Designing a minibinder against head completion protein gp16

A tyrosine stands on a strand of gp16, offering a binder both an aromatic ring to lean on and a hydroxyl group for hydrogen bonds. Basic side chains lie nearby, and the surrounding loops mix hydrophobic residues with acidic ones. The target is a head completion protein from an unclassified member of the Caudoviricetes, and the binder is a helical protein of 90 residues.

Target sequence: MYEEFPDVITFQSYVEQSNGEGGKTYKWVDEFTAAAHVQPISQEEYYKAQQLQTPIGYNIYTPYDDRIDKKMRVIYRGKIVTFIGDPVDLSGLQEITRIKGKEDGAYVG

Starting binder: MSRYERELFRILGEFRGSPDLADDLRMLVKWFVRNNDDDSDFARDFIRRLRAFNGLPEPGSEEGEAELLRKIQELMREAKEERERRKREQ

The two are predicted to dock like this:
């Protein structure tokens, strides 16, 4: 069934946390995981980005899920990937979603 | 590679859009074909509708590539609706 989605990604949201003293803090928390196909932008552009130490772009394909929101971020193999624009219902039939993302350059730590 | 993937790939080879569009369409075709069964009438009807699609947009235009994707989405919807209608009539 999910042969097209060999990768695993985690979606995170940036949520407010109360510290019990009236202050507000924010942190990224895991919302859910999903099977995905994480495709770097063209092989040529991928290697150019690495050589220039610029953020790497990705096309991420995952089963449709209406929880996905561009205010989230994706964790892929320890890398932080942020959304470029809105997720797209690729088929128009709520079957598969495409997310354009860019690598933040930092690992989750 | 399925017969439907080969035919769609041939159509995409005639359209020289951006690499992103090509990846989108490749994934869409693989998902659609695998998850809508191997009924030859359904697949043949989808391919027929795709071949009848005229007015391929200019390559490299964001507006043209978005319009092409939207047209393919509509063809997939029509093919799926036709399949469901034929099932009810059998």
């Amino acid at each position: 069934m999910y042969e097209e989605f060999p990768d695993v990604i985690t979606f995170q949201s940036y949520v407010e946390q109360s510290n019990g003293e009236g202050g507000k803090t924010y942190k990224w928390v895991d919302e859910f995981t999903a099977a995905a196909h994480v495709q770097p932008i063209s092989q040529e552009e991928y290697y150019k980005a690495q050589q220039l130490q610029t953020p790497i772009g990705y096309n991420i394909y995952t089963p449709y899920d209406d929880r996905i929101d561009k205010k989230m971020r994706v964790i892929y193999r320890g890398k932080i990937v942020t959304f470029i624009g809105d997720p797209v219902d690729l088929s128009g039939l709520q079957e598969i979603t495409r997310i354009k993302g860019k690598e933040d350059g930092a690992y989750v730590g | 590679m399925s017969r439907y993937e080969r035919e769609l790939f041939r159509i995409l080879g005639e359209f020289r859009g951006s690499p992103d569009l090509a990846d989108d369409l490749r994934m869409l075709v693989k998902w659609f074909v695998r998850n809508n069964d191997d009924d030859s009438d359904f697949a043949r009807d989808f391919i027929r509708r795709l071949r009848a699609f005229n007015g391929l947009p200019e390559p490299g235009s964001e507006e043209g590539e978005a319009e092409l994707l939207r047209k393919i989405q509509e063809l997939m919807r029509e093919a799926k609706e036709e399949r469901e209608r034929r099932k009810r009539e059998q």

Every structure and outcome here is computed, with designs ranked by their predicted interfaces and nothing measured at the bench.

At the start, the binder's helix 2 lies across that tyrosine, Tyr61, while helix 4 meets the target from Asp89 to Glu95. Each variant is made from the working design, the best so far, and compared with it.

1. What happens on changing arginine 49 to serine? The variant ranks far higher and becomes the working design. Position 49, in helix 3, has no steady contact with the target before or after. Elsewhere the binder loses contacts, including the salt bridge from its Arg34 to the target's Glu3, so the contacts do not explain the gain.

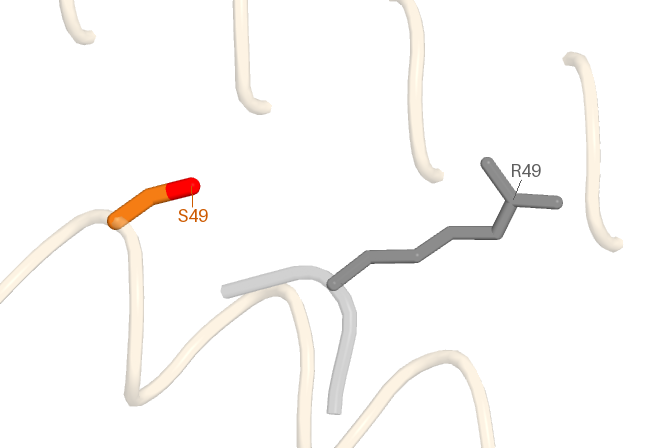
Arginine 49 to serine, with the old binder laid onto the new pose, the old side chain gray and the new one orange; target residues, blue in close-ups, are too distant to appear. Throughout, dashed lines are the polar contacts of just the one model drawn; the text follows the consensus of the predictions, so the two can differ.

2. How does helix 2 take aspartate 23 to threonine, leucine 28 to tyrosine and tryptophan 31 to asparagine? The modelled interface deteriorates sharply, and the binder can no longer be placed with confidence. Beforehand, Leu28 rests on the target's Leu90 and Ser91, and Trp31 on its Phe5, Glu95 and Ile96. Disturbed packing is a plausible cause, but no single substitution can be blamed.

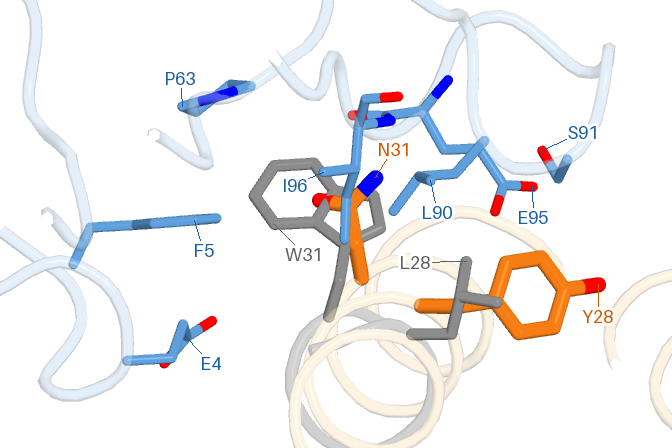
Tryptophan 31 to asparagine and leucine 28 to tyrosine, with the target's Phe5, Leu90, Ser91, Glu95 and Ile96.

3. What follows from aspartate 24 to serine, lysine 30 to tyrosine and lysine 80 to arginine? This variant ranks lower. In helix 2, Ser24 still hydrogen-bonds to the target's Tyr61, but a hydrogen bond replaces the salt bridge to its Arg98. Tyr30 stays against the target's Glu4, and Arg80 in helix 4 keeps the salt bridge to its Glu95. The missing charge at 24 may matter, as may the lost pairing of the binder's Arg34 with Glu4.

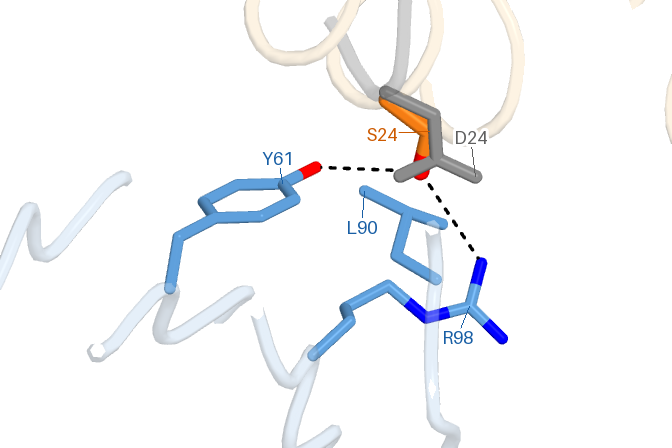
Aspartate 24 to serine, beside the target's Tyr61, Leu90 and Arg98.

4. What about aspartate 24 to asparagine, arginine 34 to tyrosine and lysine 80 to arginine? The set is predicted to be very harmful, leaving no reliable pose. Asparagine has aspartate's shape without the charge that pairs with the target's Arg98, and tyrosine cannot reproduce the salt bridge from Arg34 to the target's Glu4. Either loss could contribute.

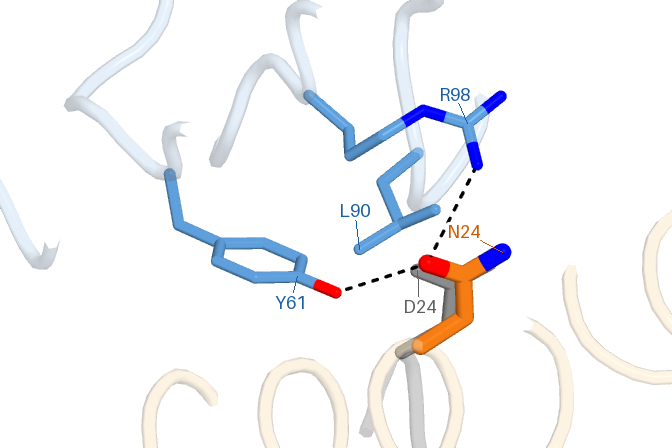
Aspartate 24 to asparagine, with the target's Tyr61, Leu90 and Arg98.

5. Where do methionine 27 to tryptophan, lysine 30 to methionine and glutamine 73 to asparagine leave the design? It ranks far lower, and its placement is uncertain. The flexible Met27 of helix 2 normally fits among the target's Glu4, Phe5, His37 and Tyr61, where a rigid indole may be too bulky. Shortening Gln73 in helix 4 could also break its hydrogen bond to the target's Leu90 backbone.

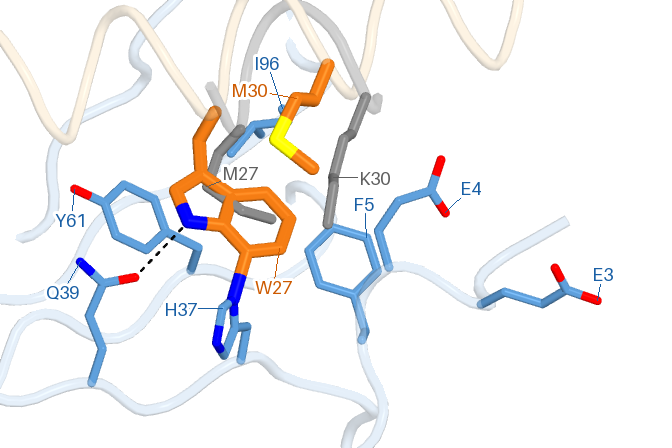
Methionine 27 to tryptophan and lysine 30 to methionine, near the target's Glu4, Phe5, His37 and Tyr61.

6. What comes of leucine 28 to valine, lysine 30 to asparagine and arginine 77 to phenylalanine? The modelled interface deteriorates greatly. Val28 reaches the target's Leu90 but no longer its Ser91, and Asn30 lets go of the target's Glu4. In helix 4, Phe77 lies on the target's Leu93 as arginine does. The shorter side chains may cost more than new polar contacts elsewhere repay.

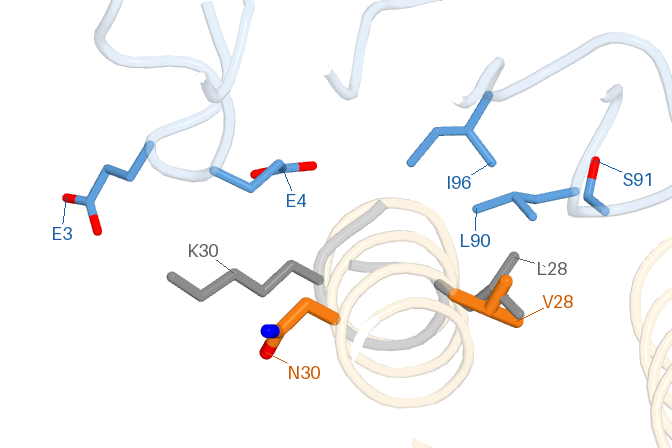
Leucine 28 to valine and lysine 30 to asparagine, with the target's Glu4, Leu90 and Ser91.

7. What does aspartate 24 to glutamate do alone? It is predicted to be very harmful, and no dependable pose emerges. Asp24 hydrogen-bonds to the target's Tyr61, touches its Leu90 and pairs with its Arg98. Glutamate keeps the charge but adds a methylene group, which suggests that this spot has little tolerance for extra length.

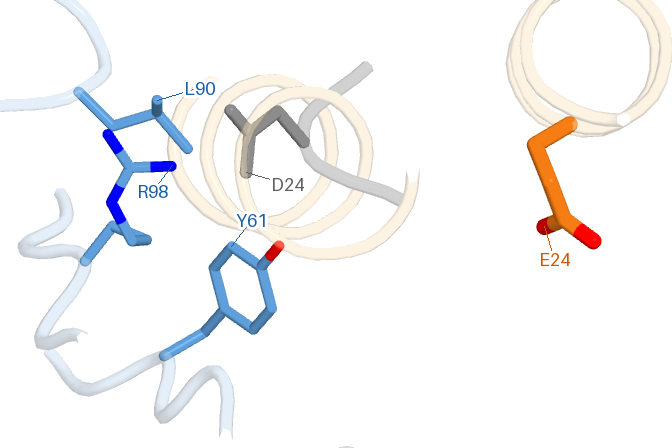
Aspartate 24 to glutamate, laid onto the earlier design's pose beside the target's Tyr61, Leu90 and Arg98.

8. How do aspartate 23 to leucine, tryptophan 31 to glutamine and glutamine 73 to glutamate fare together? The variant ranks far lower. Leu23 settles against the target's Gln39 and Tyr61, and Gln31 keeps tryptophan's packing partners. However, Glu73 has no side-chain donor for the target's Leu90 backbone, and the binder's Asp24 backbone loses its bond to Tyr61. Those missing hydrogen bonds may outweigh the added packing.

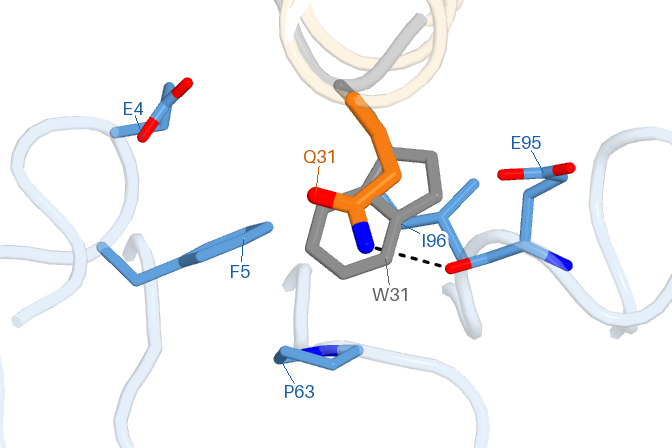
Tryptophan 31 to glutamine, among the target's Phe5, Glu95 and Ile96.

9. And tryptophan 31 to serine, with glutamine 73 to glutamate and arginine 83 to tyrosine? The design ranks far lower, with no trustworthy pose. Arg83 in helix 4 has no lasting target contact to lose. Likelier causes are serine's small size where Trp31 covers the target's Phe5 and Ile96, or the removal of the donor at 73.

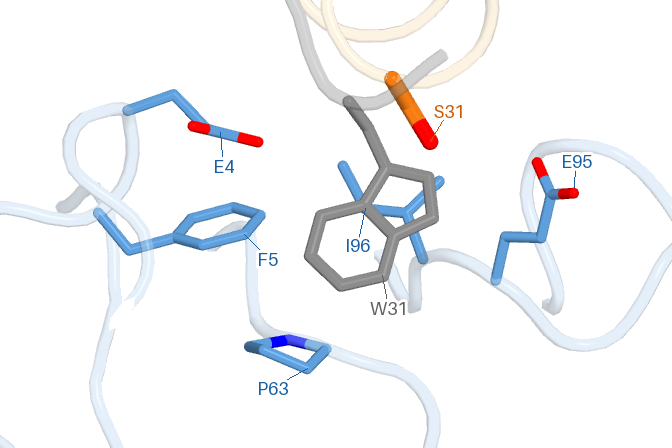
Tryptophan 31 to serine, with the target's Phe5, Glu95 and Ile96.

10. What is the effect of proline 19 to glutamate, aspartate 23 to glutamine and glycine 64 to alanine? The modelled interface improves greatly, and all three enter the working design. Early in helix 2, Glu19 now touches the target's Ser42. Where Asp23 only grazes the surface, the longer Gln23 hydrogen-bonds to the target's Asn59 and Pro40 backbone. Ala64 makes no steady contact but may stabilize helix 4. The credit cannot be divided among them.

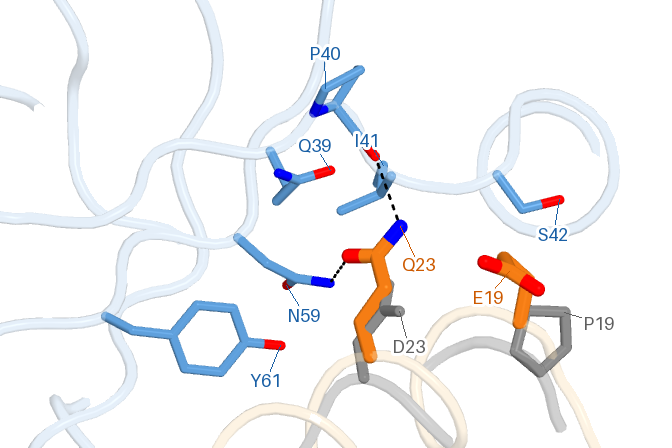
Aspartate 23 to glutamine and proline 19 to glutamate, with the target's Gln39, Pro40, Ser42 and Asn59.

11. How does the design respond to aspartate 20 to threonine? It ranks lower. In helix 2, Asp20 forms a salt bridge with the target's Lys100 and hydrogen-bonds to its Asn59 and Ser42 backbone. Thr20 hydrogen-bonds to Asn59 and Lys100 but gives up the charge pairing and the backbone bond. These seem worth having, even with the target's like-charged Glu45 nearby.

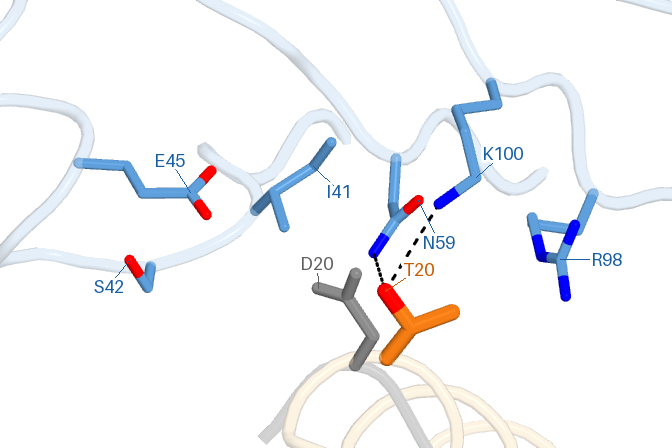
Aspartate 20 to threonine, near the target's Ser42, Glu45, Asn59 and Lys100.

12. What does methionine 76 to isoleucine do in helix 4? The substitution is predicted to be harmful. Met76 lies against the target's Ser91, whereas Ile76 merely brushes its Leu93. The shorter, branched side chain probably cannot span the same gap, and packing gained elsewhere does not appear to compensate.

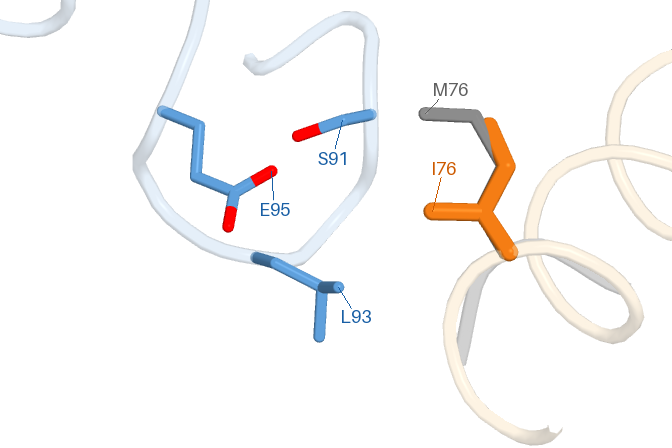
Methionine 76 to isoleucine, with the target's Ser91, Leu93 and Glu95.

13. What if aspartate 24 to glutamate, glutamine 73 to asparagine and methionine 76 to isoleucine come together? The variant ranks far lower and finds no convincing position on the target. The substitutions at 24 and 76 each rank lower alone, and the longer acid beside the target's Tyr61 and Arg98 may be enough to explain this result.

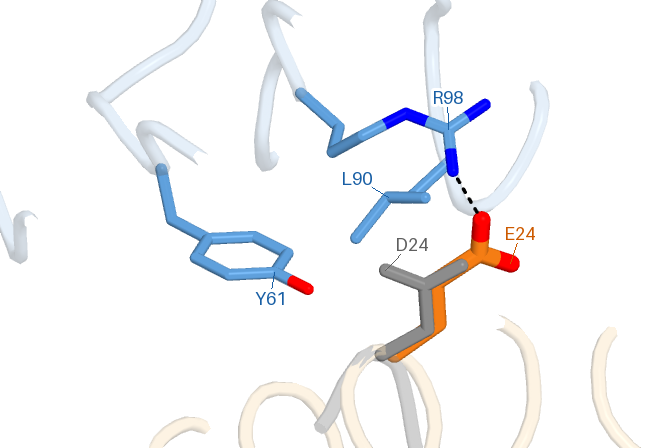
Aspartate 24 to glutamate, with the target's Tyr61, Leu90 and Arg98.

14. What results from arginine 34 to histidine, late in helix 2? The modelled interface deteriorates. In the working design, Arg34 lies along the target's Glu3 and Glu4 and forms a salt bridge with Glu3. Histidine, shorter and mostly neutral, retains only Glu4, through packing and a hydrogen bond. This acidic stretch appears to prefer a long, positive partner.

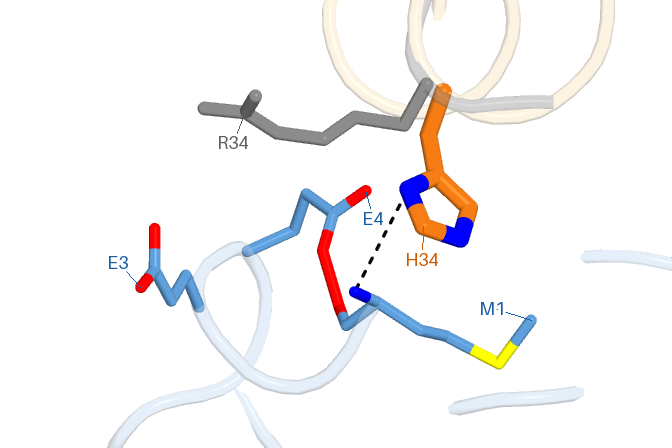
Arginine 34 to histidine, beside the target's Met1, Glu3 and Glu4.

15. How does serine 18 to threonine fare? It is predicted to be harmless, ranking about the same, and is not carried forward. Neither side chain holds a target contact from this loop before helix 2, so the extra methyl group presumably has little to affect.

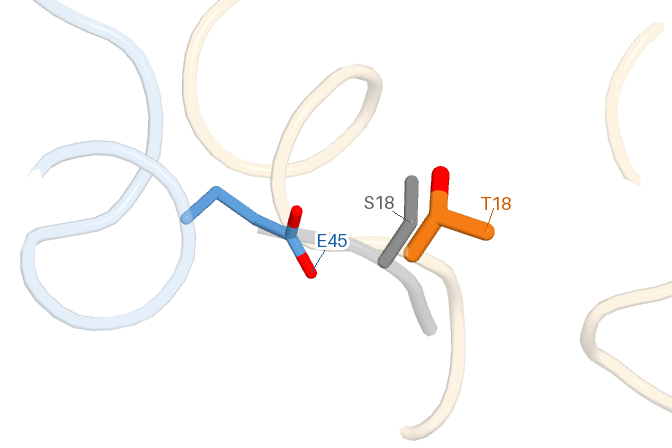
Serine 18 to threonine, with the target's Glu45.

16. What follows from arginine 26 to alanine, tryptophan 31 to valine and leucine 69 to alanine? The variant ranks far lower, with a pose too uncertain to read. Beforehand, Trp31 contacts the target's Phe5 and Glu95, Leu69 in helix 4 skims the target's Leu90, and Arg26 in helix 2 has no steady partner. Trimming them all may undermine the interface or the binder's own fold, but the contacts cannot say which.

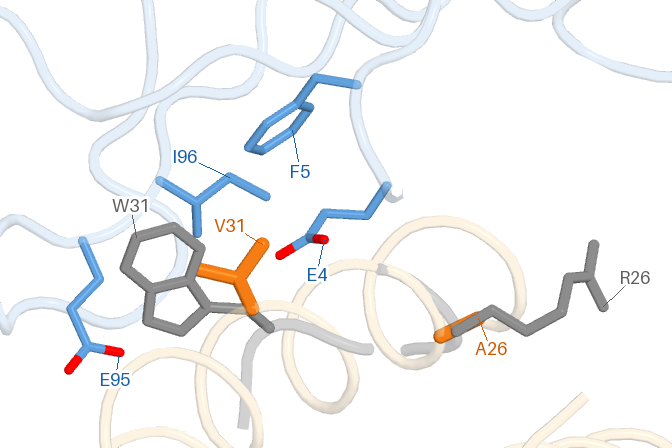
Tryptophan 31 to valine and arginine 26 to alanine, with the target's Glu4, Phe5, Glu95 and Ile96.

17. What happens with aspartate 20 to asparagine, aspartate 24 to asparagine and arginine 34 to glutamine? Together they are predicted to be very harmful. The neutral amides lose the salt bridges to the target's Lys100, Arg98 and Glu3, respectively. Asn24 still hydrogen-bonds to the target's Tyr61, which points to charge pairing along helix 2 as an important missing ingredient.

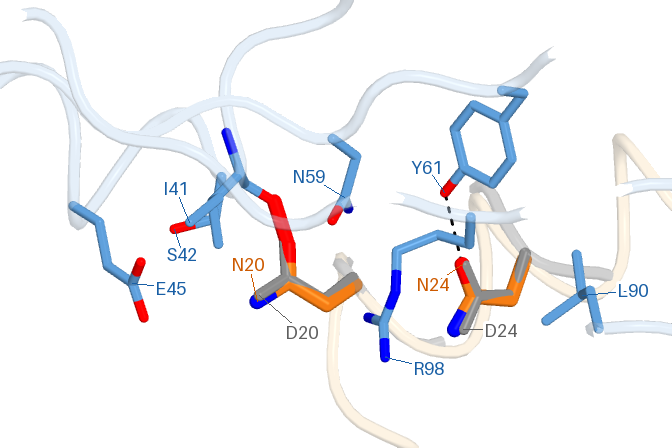
Aspartate 20 to asparagine and aspartate 24 to asparagine, with the target's Ile41, Asn59, Tyr61 and Arg98.

18. What comes of glutamate 7 to arginine, tryptophan 31 to valine and aspartate 45 to glutamate? The variant ranks higher and becomes the working design. Val31 nestles against the target's Glu95 and Ile96, giving up tryptophan's hydrogen bond to Glu95 and its contact with the target's Phe5. Positions 7 and 45, in helices 1 and 3, make no steady target contact, so the source of the gain is unclear. Valine at 31 is evidently acceptable here, and is unlikely to explain variant 16 by itself.

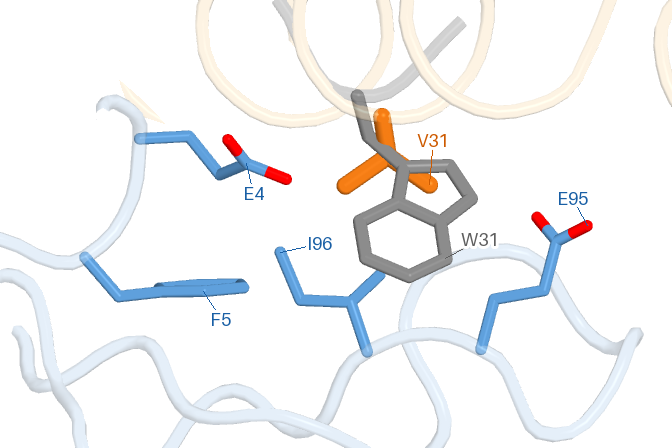
Tryptophan 31 to valine, with the target's Glu4, Phe5, Glu95 and Ile96.

Variant 18 is the best design overall, combining its own substitutions with those of variants 1 and 10. It ranks far higher than the start, and its interface is predicted with confidence.

Final binder: MSRYERRLFRILGEFRGSEDLAQDLRMLVKVFVRNNDDDSDFAREFIRSLRAFNGLPEPGSEEAEAELLRKIQELMREAKEERERRKREQ

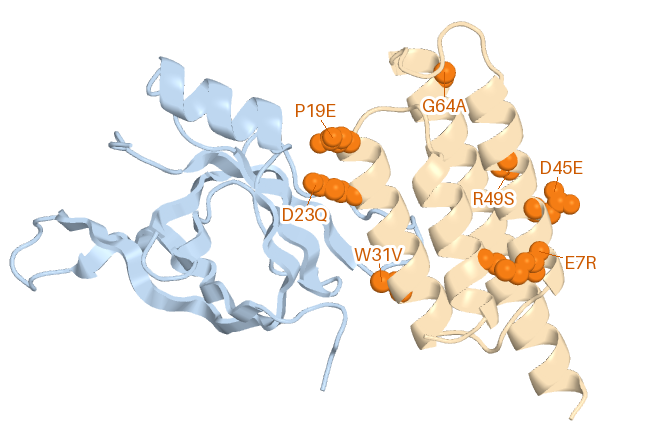
The whole final complex, with the target pale blue, the binder pale orange and side chains that differ from the start as orange spheres.

The predictions favor a binder whose helix 2 matches the target's charges: aspartate at 20 for Lys100, aspartate at 24 for Arg98 and Tyr61, and arginine at 34 for Glu3 or Glu4. Between these, the binder's Met27 fits against the target's aromatic residues and its Leu28 against the target's Leu90, while position 31 can hold tryptophan or, in a suitable background, valine. Glutamate at 19 and glutamine at 23 are favored as part of a group with alanine at 64. On helix 4, the preference is for methionine at 76, reaching the target's Ser91, and probably glutamine at 73 as a donor to the target's Leu90 backbone.

The predictions argue against lengthening the binder's Asp24, removing the charges at 20 and 34, or putting isoleucine at 76. Less certainly, since these come only in combinations, they also disfavor a neutral residue at 24, extra bulk at 27, shorter side chains at 28 and 30, and small polar ones at 31.